Binding a mixed surface on an Enterobacterales acyl-CoA dehydrogenase

This site on an acyl-CoA dehydrogenase from Enterobacterales combines hydrophobic strands, charges of both signs and a loop with exposed backbone. A binder has to cover the oily surface without leaving buried polar groups unpaired.

The target, possibly one domain of the protein: MKKCVITLLVGLCCHAAIAAEREGNTFIYQKANGEIRLSAIPGNGQQATFLINTNVGMHVCEVEGIATAIADTPQHTTLEWRNENHCLITLTWGQNRVKVNANEECNSYCGMNTGNSLSGVYQ

The starting 88-residue minibinder: NSEQERGLPVEEKLKIAEEEFEKNKPMLKQIFKENGVNQIPAYLKFNKWFSKLLEGLGVTAEEERAILVARLEELIEEMIKEVEVEMQ

Co-folded model of the target and the binder:
């Protein structure tokens, strides 16, 4: 858990939880209703594994795969994953956050009434 | 010469890989300092460098590749600890 640095000064609170947490070789990013777990593949400069879990009430989404880099410059990294049924997930890094975009076809990994809960900014 | 290095026994390829890692360590550290030690982009960039090293050494057999990958994983893990200390 990335935590706020609390100062003793009156009225000041530091909120500095902006980096992914590490659990072994897995990097964990979170948002209010979900989590993405990402791992590098040793010796592979093109792909990373991901596992996304989100919830809306008691209804869940879960999707996992191996995403492939479609952009990887010093300033920009974007990975993409597709299944056979036109679910498209993109992962875009910036400011120590990962932005996930999942299209409607990805709802096949989701229970009822989850909306587009896979998408969002995880940090 | 890549052709000459491709014919080497795996023990010599390991030695060369370790030497190349040490020679390039400042650049590799900078990748992690710029991208973040817990961020996938840093590892993709490192693994691109590593893949080019394997290619140059003519590492094509899976058994040989596994040995070199295992060793480089040890070296990167130690290097990342150094980066974490340097960034404090």
């Amino acid at each position: 858990m990335k935590k706020c640095v609390i100062t003793l000064l009156v009225g000041l609170c530091c909120h500095a939880a902006i980096a992914a947490e590490r659990e072994g070789n897995t990097f964990i990013y979170q948002k209010a209703n979900g989590e993405i777990r990402l791992s590098a593949i040793p010796g592979n400069g093109q792909q990373a594994t991901f596992l996304i879990n989100t919830n809306v009430g008691m209804h869940v989404c879960e999707v996992e795969g191996i995403a492939t880099a479609i952009a990887d410059t010093p300033q920009h990294t974007t990975l993409e994953w597709r299944n056979e049924n036109h679910c498209l997930i993109t992962l875009t890094w910036g400011q120590n956050r990962v932005k996930v975009n999942a299209n409607e076809e990805c709802n096949s990994y989701c229970g009822m009434n989850t909306g587009n809960s896979l998408s969002g900014v995880y940090q | 010469n890549s052709e000459q290095e491709r014919g080497l026994p795996v023990e010599e390829k390991l030695k060369i890989a370790e030497e190349e890692f040490e020679k390039n360590k400042p650049m590799l550290k900078q990748i992690f300092k710029e991208n973040g030690v817990n961020q996938i982009p840093a590892y993709l960039k490192f693994n691109k460098w590593f893949s080019k090293l394997l290619e140059g050494l003519g590492v094509t057999a899976e058994e040989e590749r596994a040995i070199l990958v295992a060793r480089l994983e040890e070296l990167i893990e130690e290097m990342i600890k150094e980066v974490e200390v340097e960034m404090q």

All structures and effects come from a computer model's assessment of the interface, not from measurement. Each round is compared with the parent, the best design so far. Mutated residues belong to the binder, and the partners they contact belong to the target.

Round 1. Loop residue Gln39 hydrogen-bonds to Tyr29, and Lys45 in helix 3 forms a salt bridge with Asp72. What do Q39I and K45Y do?

Prediction: Computed affinity is far lower. Ile39 rests against Trp93 and Tyr45 against Pro74. These contacts probably cannot repay the lost polar pairings, though either mutation could dominate.

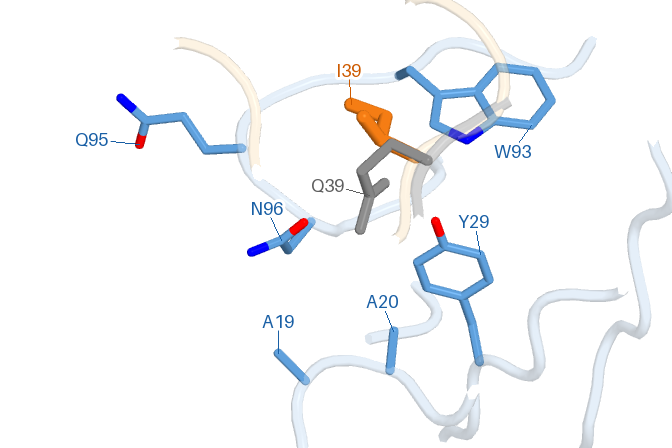
Q39I near target Tyr29 and Trp93, with the old side chain gray, the new one orange and target residues blue. The close-ups each come from a single predicted structure, whose polar contacts are dashed; the text counts only contacts that most of the models share.

Round 2. Q39F replaces the same glutamine, while F50N removes a helix 3 ring lying against Gly43. How does the pair fare?

Prediction: It has much lower modelled affinity. Phe39 meets Trp93, Asn50 finds no lasting partner, and binder Lys45 loses its salt bridge. Broken polar pairings may again be responsible.

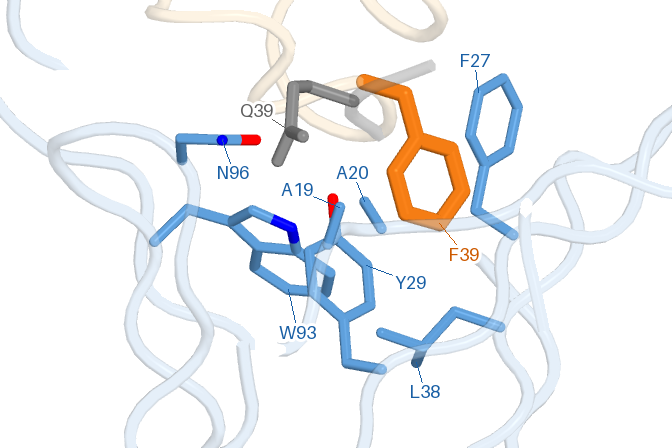
Q39F beside target Tyr29, Trp93 and Asn96.

Round 3. Glu5 in helix 1 has no steady partner, and Ser51 in helix 3 hydrogen-bonds to the Gly43 backbone. What follows from E5Y and S51Q?

Prediction: Expected affinity is higher, and both mutations enter the parent. Gln51 lies along Gly43 and Asn44, bonding to Gln46 and the Gly45 backbone. Its longer reach is the likelier cause, since Tyr5 stays unengaged.

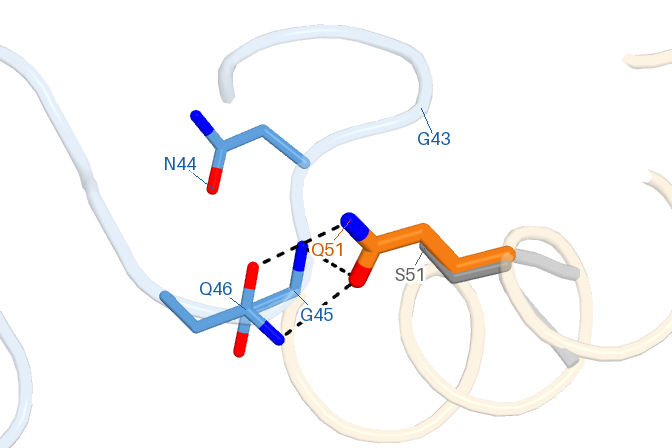
S51Q alongside target Gly43 through Gln46.

Round 4. Loop residue Val37 grazes Arg22 and Phe27, and Ile80 in helix 4 grazes Arg22. What happens with V37E and I80W?

Prediction: Modelled affinity ends up far lower. Glu37 contacts Asn96 and bonds through its backbone to Tyr29, while Trp80 meets Arg22. Binder Asn38 and Gln39 lose hydrogen bonds, suggesting a costly loop rearrangement.

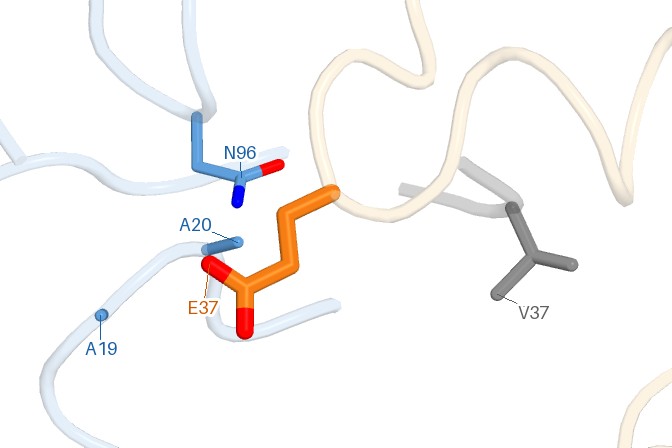
V37E near target Ala20 and Asn96, with the old binder overlaid on the new pose.

Round 5. Asn47 in helix 3 bonds to the backbone of Ile41, Gly43 and Asn44, and Glu73 in helix 4 touches Pro42. What is the effect of N47G and E73D?

Prediction: Much lower affinity is computed. Asp73 still touches Pro42, but Gly47 hardly reaches the target loop. Losing the amide probably matters, and glycine may also loosen the helix.

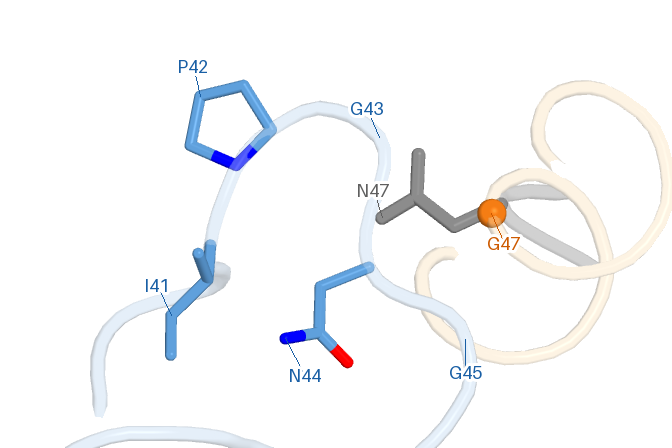
N47G beside target Ile41 through Gly45.

Round 6. In helix 3, Lys48 pairs with Asp72 and touches Gly45, while Phe50 covers Gly43. Where do K48E and F50L leave the design?

Prediction: Its predicted affinity is lower. Glu48 puts a negative charge beside Asp72, and Leu50 only brushes Gly43. Repulsion is a plausible cause, although it is not tested alone.

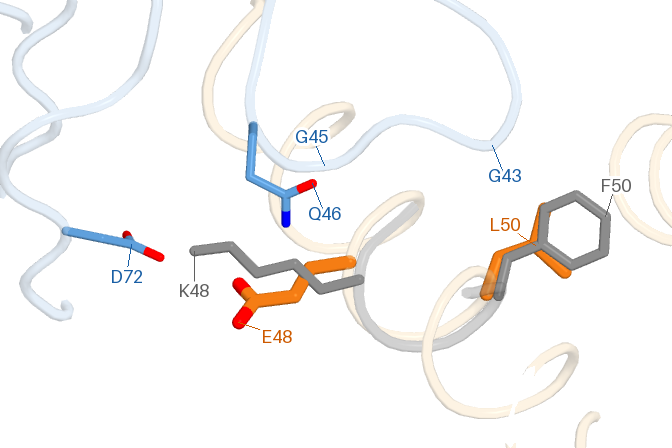
K48E and F50L with target Gly43 and Asp72.

Round 7. Val37 skims Arg22 and Phe27, and Tyr43 in helix 3 sits against Phe27 and Ala40. What comes of V37Y and Y43K?

Prediction: The pair lowers computed affinity. Tyr37 reaches Ile18, and Lys43 keeps only Ala40. Lysine may be a poor substitute for a ring beside target Phe27, though binder Gln39 also loses its bond to Tyr29.

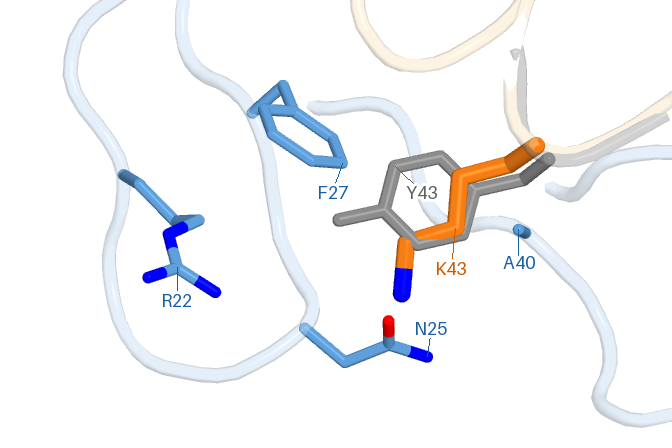
Y43K near target Phe27 and Ala40.

Round 8. Loop residue Asn38 bonds to the Ala20 backbone and touches Arg22 and Phe27, while Glu73 meets Pro42. How do N38D and E73K compare?

Prediction: They give lower modelled affinity. Asp38 gains a salt bridge with Arg22, but Lys73 leaves Pro42 and binder Asn47 loses its bond to Asn44. A looser hold on that target loop may outweigh the new bridge.

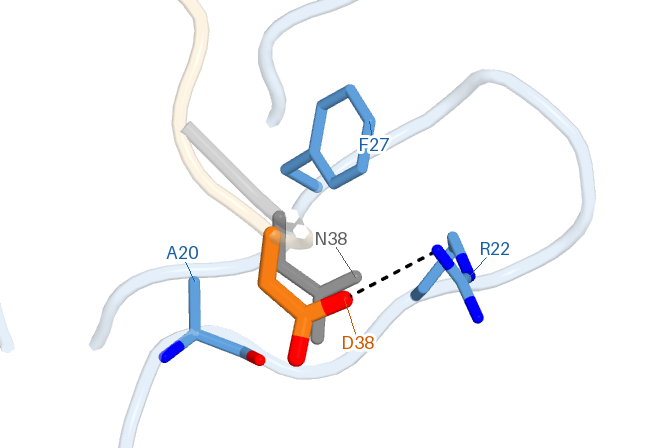
N38D with target Ala20, Arg22 and Phe27.

Round 9. Y43F takes the hydroxyl off the ring contacting Phe27 and Ala40, and F50V shrinks the side chain over Gly43. What results?

Prediction: Computed affinity is higher, making this the parent. Phe43 contacts Arg22 and Phe27, Val50 still meets Gly43, and binder Glu77 forms a salt bridge with Arg22. The ring may settle better without its hydroxyl, but neither mutation can take sole credit.

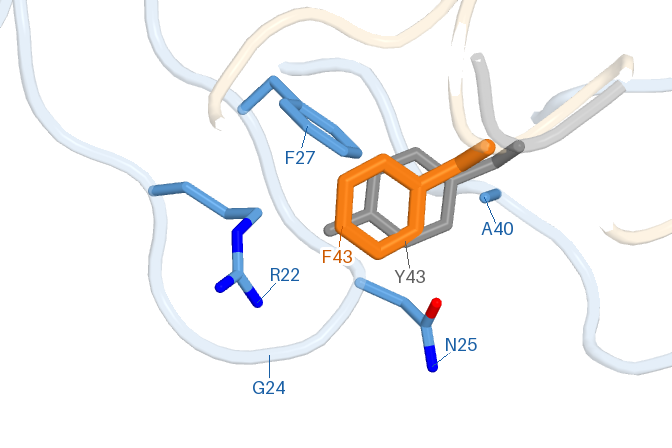
Y43F among target Arg22, Phe27 and Ala40.

Round 10. Glu73 now bonds to Asn25 as well as touching Pro42, and Ile80 scarcely reaches Arg22. What do E73N and I80W bring?

Prediction: Affinity is predicted to be lower. Asn73 keeps only Pro42, and Trp80 leans on Arg22, which loses its bond to binder Asn38. The missing hydrogen bonds may cost more than the added packing returns.

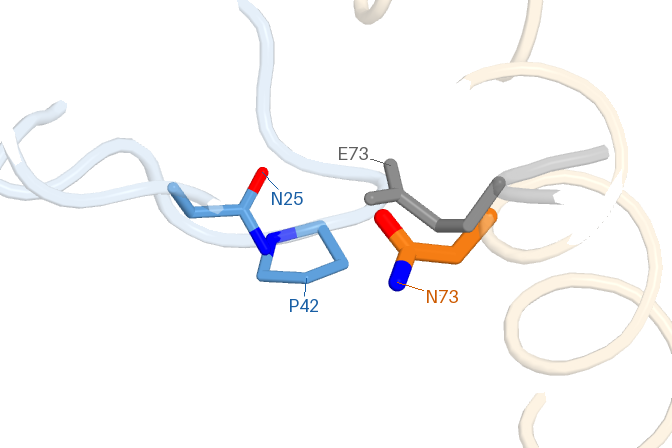
E73N near target Asn25 and Pro42.

Round 11. Phe43 lies against Arg22 and Phe27, and Arg65 in helix 4 bonds to the Gly43 backbone. How do F43W and R65Q fare?

Prediction: Modelled affinity is about the same, so the parent stays. Trp43 contacts Phe27 and Ala40, while Gln65 has no stable partner. A larger ring seems tolerated and the arginine dispensable, unless their effects cancel.

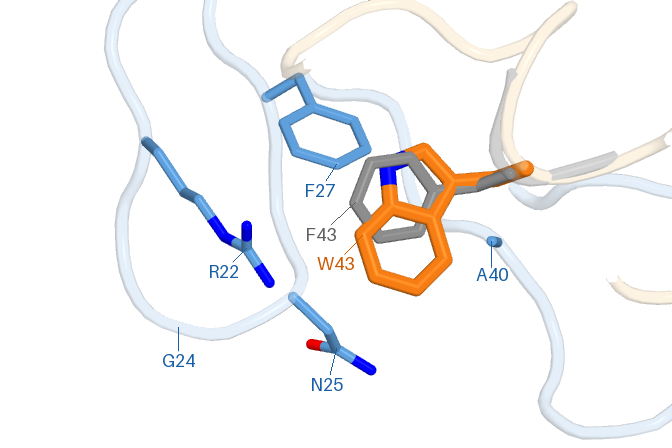
F43W with target Arg22, Phe27 and Ala40.

Round 12. Asn38 now bonds to Arg22, and Asn47 to the backbone of Ile41 and Gly43. What happens under N38L and N47L?

Prediction: The variant has far lower expected affinity. Leu38 touches Ala20 and bonds through its backbone to Tyr29, while Leu47 retains only contact with Asn44. Leucine is close to asparagine in size, which points to lost side-chain hydrogen bonding.

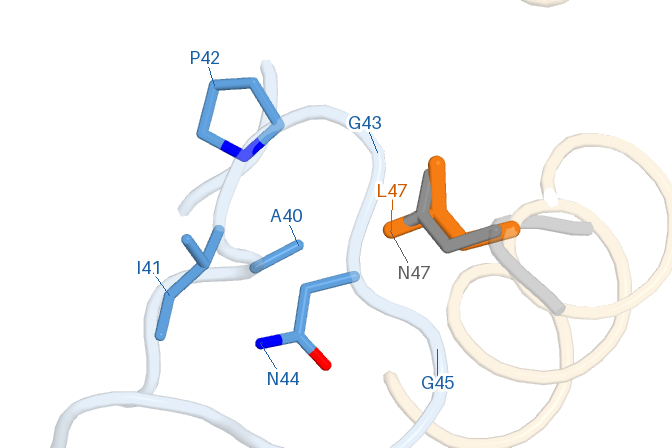
N47L beside target Ile41, Gly43 and Asn44.

Round 13. With Asn38 bonded to Arg22, and Gln51 to Gly45 and Gln46, what do N38M and Q51D do?

Prediction: Computed affinity comes out lower. Met38 merely brushes Tyr29, and Asp51 disengages. Both positions give up hydrogen bonds, a likely cause; aspartate's carboxylate cannot donate them as glutamine's amide can.

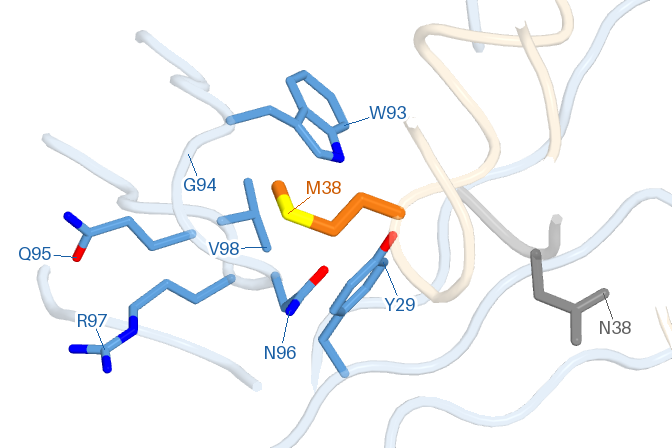
N38M near target Tyr29 and Trp93, with the old binder overlaid on the new pose.

Round 14. Ile40 in helix 3 nestles among Phe27, Leu38, Ala40 and Trp93, while Ile76 in helix 4 lacks a steady partner. What follows from I40L and I76K?

Prediction: Higher predicted affinity carries both into the parent. Leu40 adds Ala48 to its contacts, Lys76 bonds to Asn25, and binder Asn47 regains its bond to Asn44. A closer hydrophobic fit, the polar bonds or both could contribute.

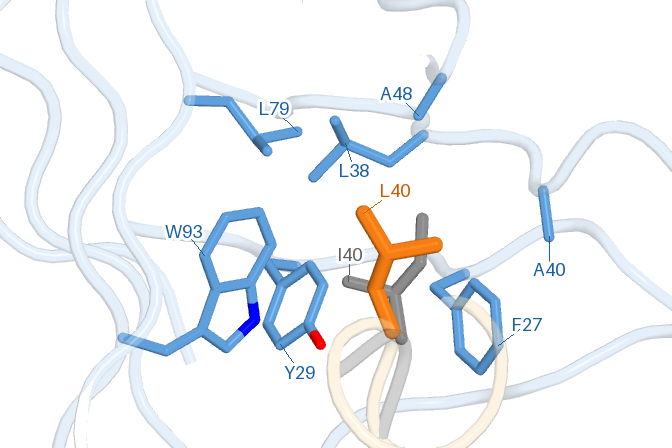
I40L among target Phe27, Leu38, Ala48 and Trp93.

Round 15. Leu40 occupies that hydrophobic patch, and Arg65 still bonds to Gly43. What is the effect of L40Y and R65I?

Prediction: Modelled affinity is essentially unchanged, and the parent is kept. Tyr40 additionally reaches Leu79 and bonds through its backbone to Tyr29, while Ile65 loses contact. The patch apparently has room for a ring, and the arginine again looks optional.

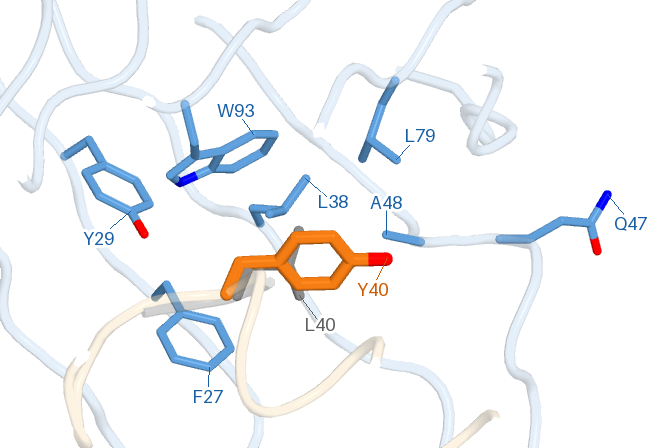
L40Y with target Tyr29, Leu79 and Trp93.

Round 16. Pro41, early in helix 3, rests on Thr77 and Trp93, and Gln51 bonds to Gly45 and Gln46. How do P41Q and Q51L compare?

Prediction: Far lower affinity is expected. Gln41 bonds to Thr77 and the backbone of Thr73 and His76, but Leu51 only grazes Gly43. Binder Gln39 and Lys45 lose their pairings with Tyr29 and Asp72. Proline may help position these neighbours, although the bonds lost at position 51 could also explain the drop.

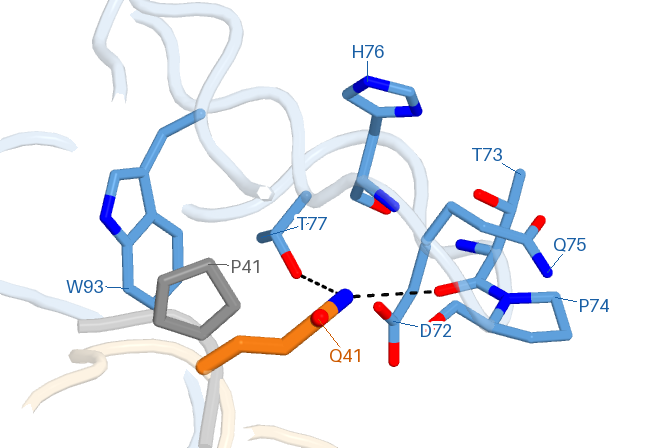
P41Q near target Thr73, His76, Thr77 and Trp93.

Round 17. Q51T shortens that same glutamine, and V69T adds polarity where helix 4 touches Pro42 and Gly43. What results?

Prediction: Computed affinity holds about level, leaving the parent in place. Thr51 bonds to the Gly43 backbone, and Thr69 keeps Pro42. A short hydrogen-bond donor at position 51 seems sufficient in this setting.

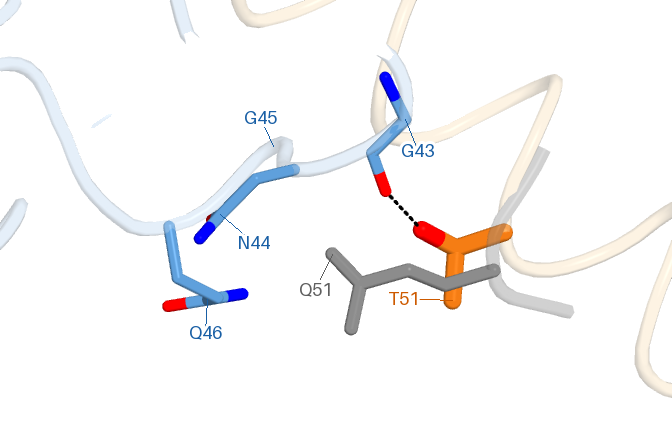
Q51T alongside target Gly43 through Gln46.

The best design overall comes from round 14. It carries E5Y, I40L, Y43F, F50V, S51Q and I76K, and its predicted affinity is far higher than the start's, with a confidently modelled interface.

Its sequence: NSEQYRGLPVEEKLKIAEEEFEKNKPMLKQIFKENGVNQLPAFLKFNKWVQKLLEGLGVTAEEERAILVARLEELKEEMIKEVEVEMQ

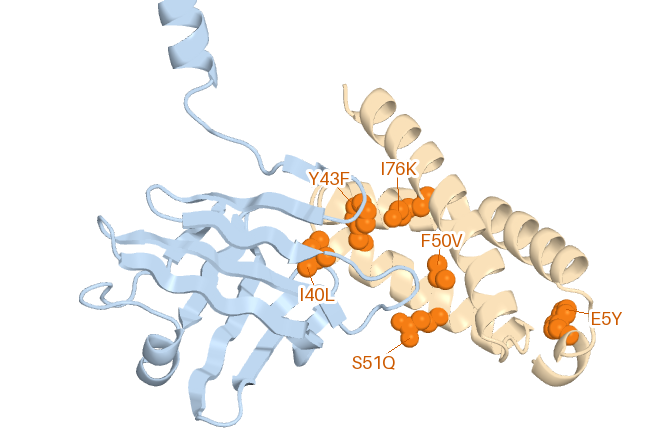
The final complex, with the target pale blue, the binder pale orange and side chains that differ from the start as orange spheres.

Because the mutations come in pairs, preferences at single positions are inferences. The predictions favor a hydrophobic centre, with leucine or tyrosine at binder position 40 against target Phe27, Leu38 and Trp93, proline at 41 and an aromatic ring at 43. For the target loop around Gly43, they favor binder Asn47 and a neutral hydrogen-bond donor, glutamine or threonine, at 51. Valine suffices at binder position 50, and 65 tolerates change.

Around this centre, the predictions favor binder Lys45 and Lys48 facing target Asp72, amides at 38 and 39 facing target Arg22 and Tyr29, and binder Glu73 and Lys76 beside target Asn25. They disfavor an acid near target Asp72, hydrophobic replacements for the bonding amides, and possibly larger residues at binder positions 37 and 80.